Interviewer: The target is a type II toxin-antitoxin system RelE/ParE family toxin.

Target sequence: MNQITFTRRALRDIKKLSLESQHRTELTIDALFDDVRAGDSLHGKWEGYWKLRAGDYRIIYLIKDESHVEIQYVRHRRKAYQRR

Starting binder: MAKKKKKKLTPEDKAELRKKAEEALEKAKKTGQIGNIIKQLWRLARENFYSKEAFDLAMEIAEELLEEAKKQ

In silico complex, binder last:
Amino acid sequence: MNQITFTRRALRDIKKLSLESQHRTELTIDALFDDVRAGDSLHGKWEGYWKLRAGDYRIIYLIKDESHVEIQYVRHRRKAYQRR
Amino acid sequence: MAKKKKKKLTPEDKAELRKKAEEALEKAKKTGQIGNIIKQLWRLARENFYSKEAFDLAMEIAEELLEEAKKQ
């Protein structure tokens, strides 16, 4: 099974979510255990980033290597594509 | 979307979460999966307590256990 790690930014973002949004995010992230490419790849200035959709939130991640992903941040869909 | 009410954790709940977290770390060491400990403890917190207090505690425990694992 793949390795899923989290940045400190991602953990801060997750801590702020409602319990229900945390639950949905946690279950959505499980797909990455089986497939690092389970999400959608991003392009342009976001080249190299990937995203998963968890309700109104987007989970932004990088593929670190063929069996390891790192969750970068979790943002509401209105703000997910802003650089921070 | 329906909001769930959570229970506050008792001292017994916190001890149970810690025990389960330590067991998960030992298994992760044996399987080379220590890198997944945060995700695993998040799942334990959700499955056993379903509360934001449990999530916060699980993350504290994960950091402690990862720091201890680095000494080995």

Designer: Every structure and outcome here is computed, not measured.

Interviewer: The first candidate is N36V+W42Y+R46K+K52I. The binder's loop residue Asn36 hydrogen-bonds to the target backbone at Asn2 and Ile4, as Lys52 in helix 3 does at Lys15 and Leu17. In helix 2, Trp42 lies against target Phe6, Ile14, Gln22, Thr25, Glu26 and Ile29, and Arg46 pairs with target Glu26. Is the variant predicted to weaken or strengthen the association?

Designer: Weaken it greatly, so the starting design stays. No reliable bound arrangement emerges. Valine and isoleucine side chains cannot form hydrogen bonds, which may contribute, but no single replacement can be blamed.

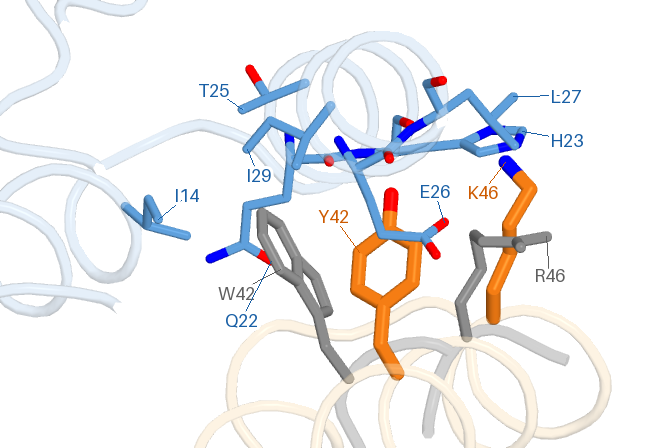
W42Y and R46K laid onto the earlier pose near target Ile14, Gln22 and Glu26, with old side chains gray, new ones orange and target residues blue. In every panel, a dashed line is a polar contact in that particular model; the description keeps to bonds found in a majority of the models.

Interviewer: Binder Phe55, in helix 3, rests against target Ile14 and Lys15. Tell me what F55V does to predicted affinity.

Designer: Raises it, making this the running best. Val55 meets target Gln22, while binder Asp56 gains a hydrogen bond to Gln22 and binder Met59 reaches target Ile14. Removing the bulky ring may let the helix settle more comfortably.

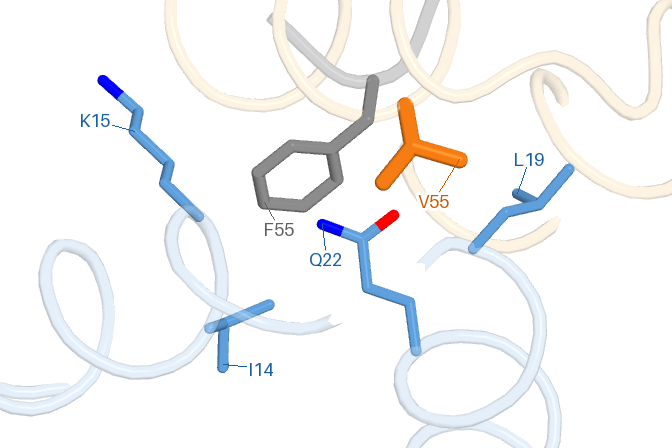
F55V with target Ile14, Lys15, Leu19 and Gln22.

Interviewer: W42Y alone changes the tryptophan lying among target Phe6, Ile14, Ile29 and their neighbors. Relative to the running best, would it be expected to raise or lower binding?

Designer: Lower it, most likely, so Trp42 stays. Tyrosine hydrogen-bonds to the backbone of target Gln22 but loses Phe6, Thr25 and Ile29. Its smaller ring probably covers this largely hydrophobic patch less well, and new salt bridges from binder Arg43 to target Glu26 and Asp30 do not compensate.

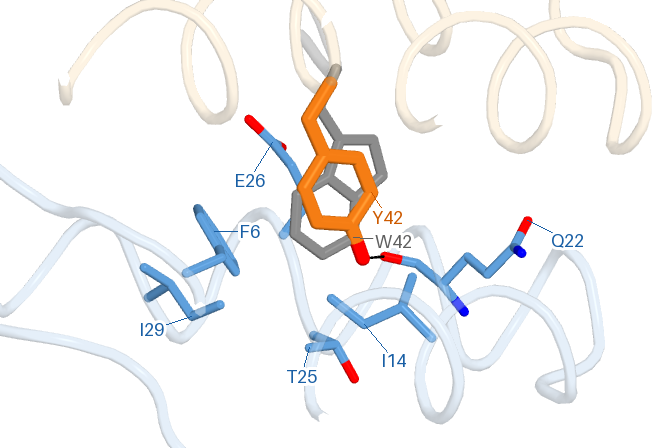
W42Y with target Phe6, Ile14, Gln22, Thr25, Glu26 and Ile29.

Interviewer: Ser51, in a binder loop, only grazes target Leu19. Does S51Y weaken or strengthen the modelled association?

Designer: Weakens it, and serine is kept. Tyrosine hardly engages Leu19 either, while binder Tyr50 loses its packing with that leucine and binder Val55 with target Gln22. The extra bulk may unsettle its neighbors.

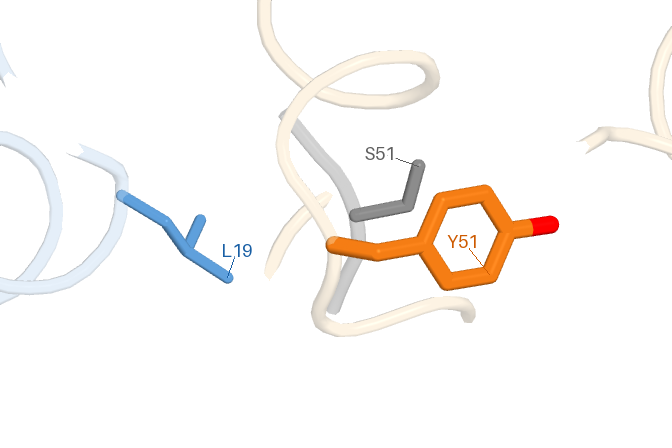
S51Y with target Leu19.

Interviewer: Binder Ile38, in helix 2, sits against target Phe6 and Leu11. What does I38V do to computed affinity?

Designer: Leaves it about unchanged, and Ile38 stays. Valine reaches both partners, so a slightly shorter hydrophobic side chain seems sufficient.

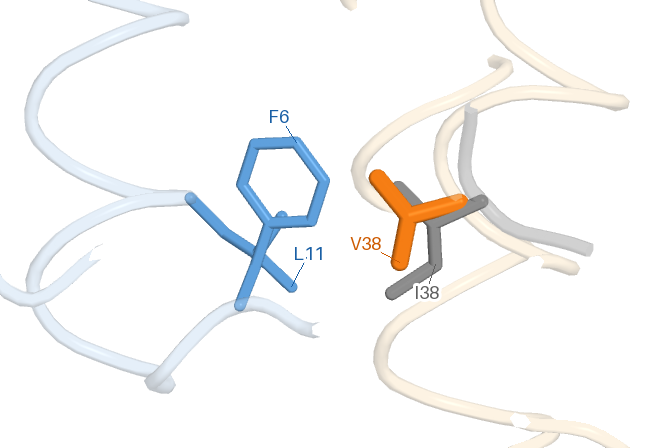
I38V with target Phe6 and Leu11.

Interviewer: Binder Met59, in helix 3, contacts target Ile14. Would you expect M59K to raise or lower binding?

Designer: Lower it sharply, most likely, so it is dropped. The prediction finds no dependable placement for the binder. Lysine probably brings a charge against hydrophobic Ile14, and near the target's positive Arg12 and Lys15.

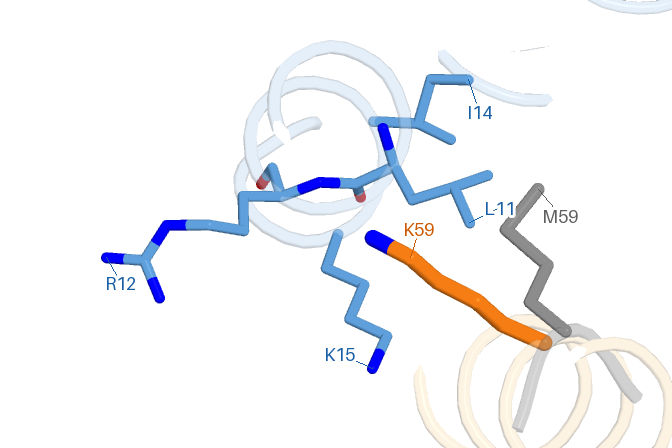
M59K laid onto the earlier pose, with target Leu11, Arg12, Ile14 and Lys15.

Interviewer: On the same helix, Asp56 hydrogen-bonds to target Gln22. Is D56N predicted to weaken or strengthen the association?

Designer: Strengthen it, and it joins F55V in the running best. Asn56 keeps the Gln22 bond, lies against target Lys15 and hydrogen-bonds to its backbone. An amide can donate a hydrogen bond to a backbone carbonyl, which charged aspartate cannot, and that plausibly explains the gain.

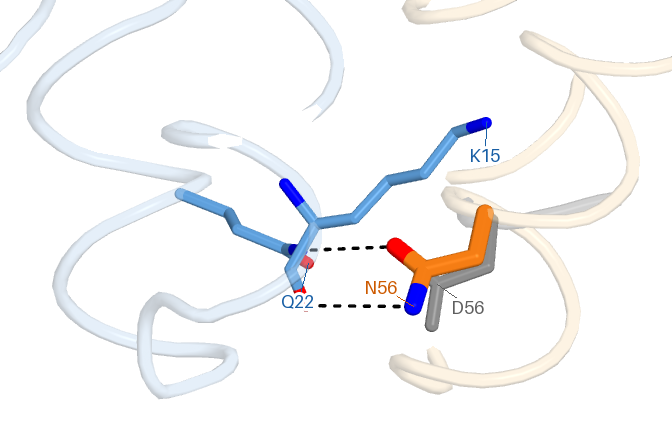
D56N with target Lys15 and Gln22.

Interviewer: Binder Asn36 bonds to the backbone of target Asn2 and Ile4 and touches Gln3 and Phe33. Tell me what N36L does to predicted affinity.

Designer: Lowers it, so Asn36 remains. Leucine still touches Gln3 and Phe33, but the backbone bonds disappear. The two side chains are similar in size, which suggests that the amide is what this spot needs.

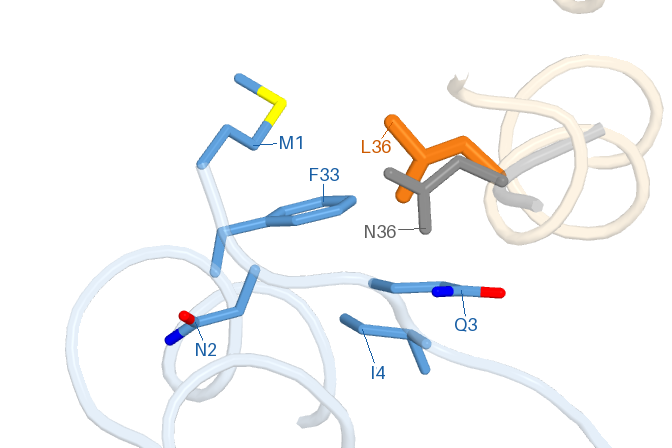
N36L with target Asn2, Gln3, Ile4 and Phe33.

Interviewer: Binder Val55 leans on target Gln22. Would V55M be expected to raise or lower binding?

Designer: Lower it, most likely, and valine stays. Methionine also meets Gln22, so its contacts offer little explanation. Since phenylalanine also fares worse than valine, the position seems to prefer a compact side chain.

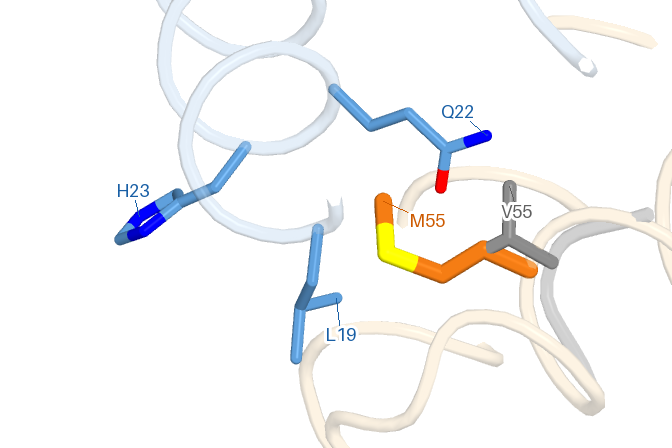
V55M with target Leu19, Gln22 and His23.

Interviewer: Gln40, in binder helix 2, has no lasting contact with the target. Does Q40L weaken or strengthen the computed association?

Designer: Strengthens it, and it enters the running best. Leu40 also stays clear of the target, but binder Arg43 gains salt bridges to target Glu26 and Asp30, and binder Tyr50 settles against target His23. Leucine favors helices and may steady this one. Those bridges also appear with W42Y, so they are no guarantee of improvement.

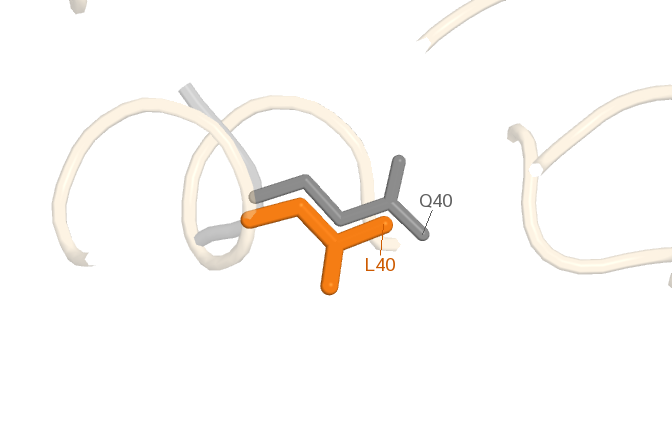
Q40L, with no target residue near enough to draw.

Interviewer: Glu60, in binder helix 3, just brushes target Lys15. What does E60D do to modelled affinity?

Designer: Leaves it essentially unchanged, so this candidate is set aside. Asp60 forms a salt bridge with Lys15, but competition from water may leave that pairing little net value.

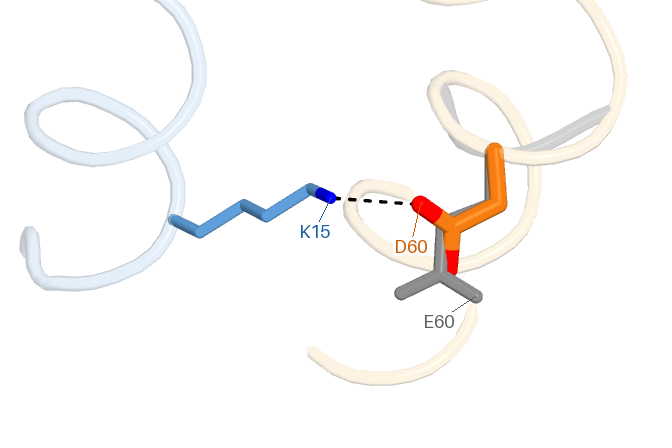
E60D with target Lys15.

Interviewer: Take L25Y+R43K+Y50N+E60D. Binder Leu25, in helix 1, makes no consistent target contact. Arg43 pairs with target Glu26 and Asp30, loop residue Tyr50 lies against target Leu19 and His23, and Glu60 skims target Lys15. Would the combination be expected to raise or lower binding?

Designer: Raise it, most likely, and all four replacements carry forward. Tyr25 remains off the interface, Lys43 gives up the bridges and only grazes Glu26, Asn50 hydrogen-bonds to His23, and Asp60 pairs with Lys15. Binder Lys5 also reaches target Leu19. E60D alone makes little difference, so the others probably matter, but their shares cannot be separated.

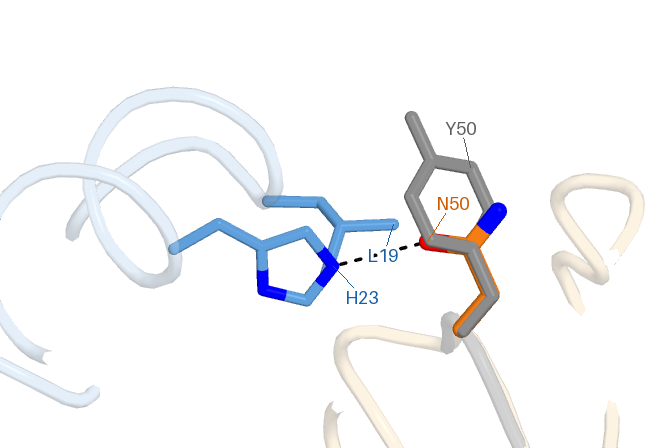
Y50N with target Leu19 and His23.

Interviewer: Binder Ile38 still rests on target Phe6 and Leu11. Is I38M predicted to weaken or strengthen the association?

Designer: Neither, and isoleucine is retained. Methionine meets the same partners, suggesting that this patch accepts several hydrophobic shapes.

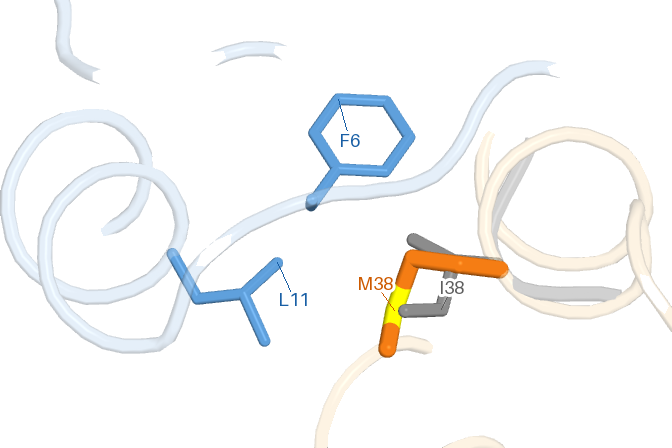
I38M with target Phe6 and Leu11.

Interviewer: Now W42S+N50F+S51V+V55S. Binder Trp42 covers the target patch around Phe6, Ile14 and Ile29, Asn50 bonds to target His23, Ser51 skims target Leu19, and Val55 meets target Gln22. Tell me what this does to predicted affinity.

Designer: Lowers it greatly, and none is kept. Only glancing contacts remain at these positions: Ser42 with target Glu26, Phe50 and Val51 with target Leu19, and Ser55 with target Leu19 and Gln22. Binder Lys39 also loses its salt bridge to Glu26. Losing the tryptophan ring is a plausible cause given W42Y, though this candidate does not isolate it.

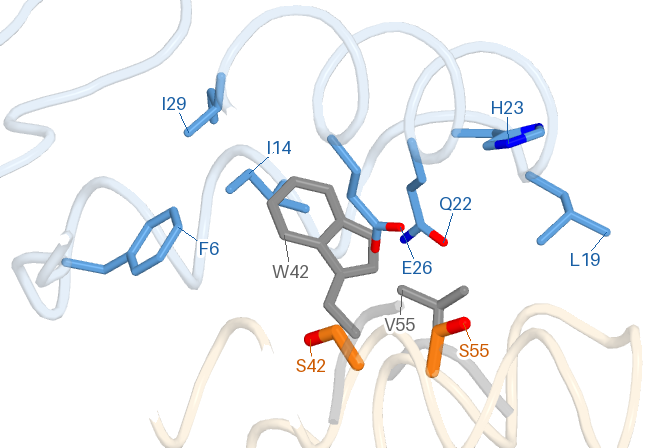
W42S and V55S with target Phe6, Ile14, Leu19, Gln22, Glu26 and Ile29.

Interviewer: I38P replaces the binder isoleucine touching target Phe6 and Leu11. Relative to the running best, would you expect higher or lower binding?

Designer: Neither; binding likely stays about the same, and Ile38 remains. Proline keeps Phe6 but loses Leu11, and binder Lys39 and Lys52 lose bonds to the target backbone at Glu26 and Lys16. The contacts do not explain the tolerance. Proline often disrupts helices, but may be accommodated this near the start of one.

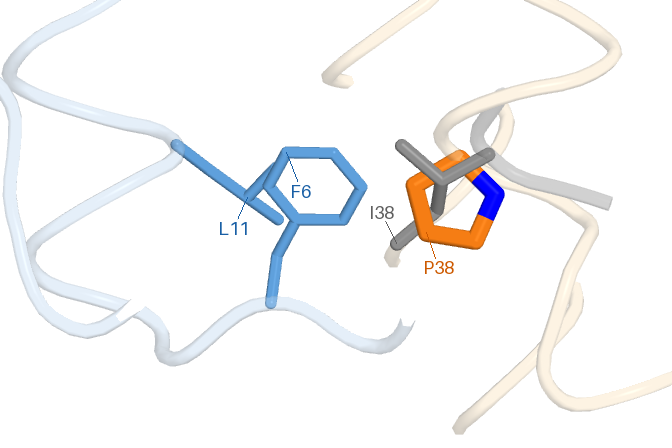
I38P with target Phe6 and Leu11.

Interviewer: Binder Arg46 lies along target His23, Glu26 and Leu27, forming a salt bridge with Glu26. Does R46M weaken or strengthen the modelled association?

Designer: Does neither, so arginine stays. Methionine rests against target Gln22, His23 and Glu26, while binder Lys43 picks up salt bridges to target Glu26 and Asp30. That neighbor may make up for the lost charge.

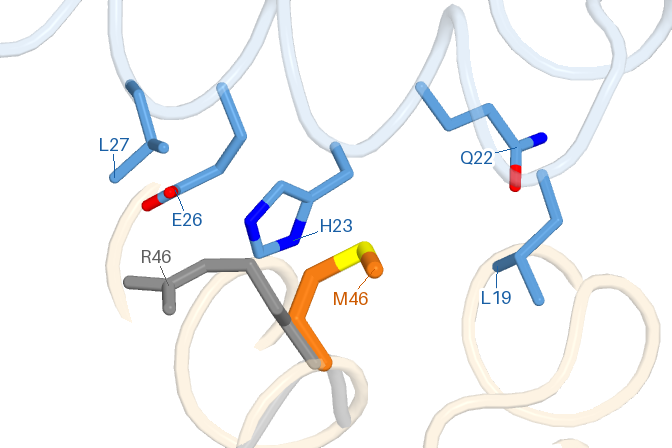
R46M with target Gln22, His23, Glu26 and Leu27.

Interviewer: Which design is best overall?

Designer: The one carrying L25Y+Q40L+R43K+Y50N+F55V+D56N+E60D. It is predicted to bind far better than the start, with a confidently modelled interface.

Final binder: MAKKKKKKLTPEDKAELRKKAEEAYEKAKKTGQIGNIIKLLWKLARENFNSKEAVNLAMDIAEELLEEAKKQ

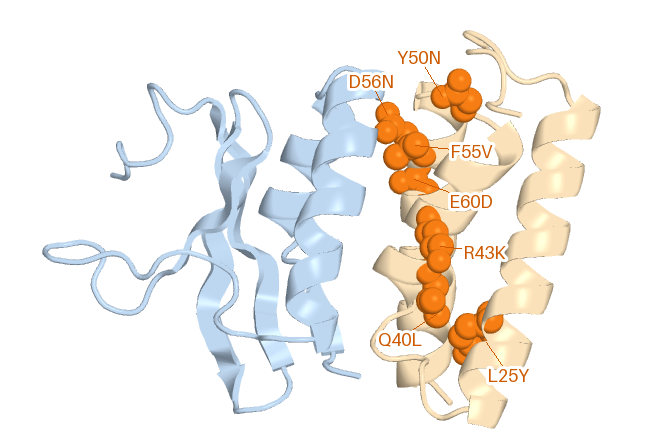
The final complex, with the target pale blue, the binder pale orange and side chains that differ from the start as orange spheres.

Interviewer: What does this target want from a binder?

Designer: The predictions favor tryptophan at binder position 42, spanning target Phe6, Ile14 and Ile29, and hydrophobic methionine at 59 against target Ile14. They favor asparagines at 36 and 56, whose amides bond to the target backbone, and compact valine at 55. Leucine at 40 appears to help indirectly.

The best design also offers complementary charges: binder Lys39 and Arg46 face the target's acidic Glu26 and Asp30 region, and binder Asp60 and Glu63 pair with target Lys15. Yet an added salt bridge need not improve predicted binding, and position 46 accepts methionine. Position 38 tolerates each nonpolar replacement tried.

The predictions argue against shrinking Trp42, putting lysine at 59, trading the amide at 36 for a hydrophobic group, or adding bulk at 51 or 55.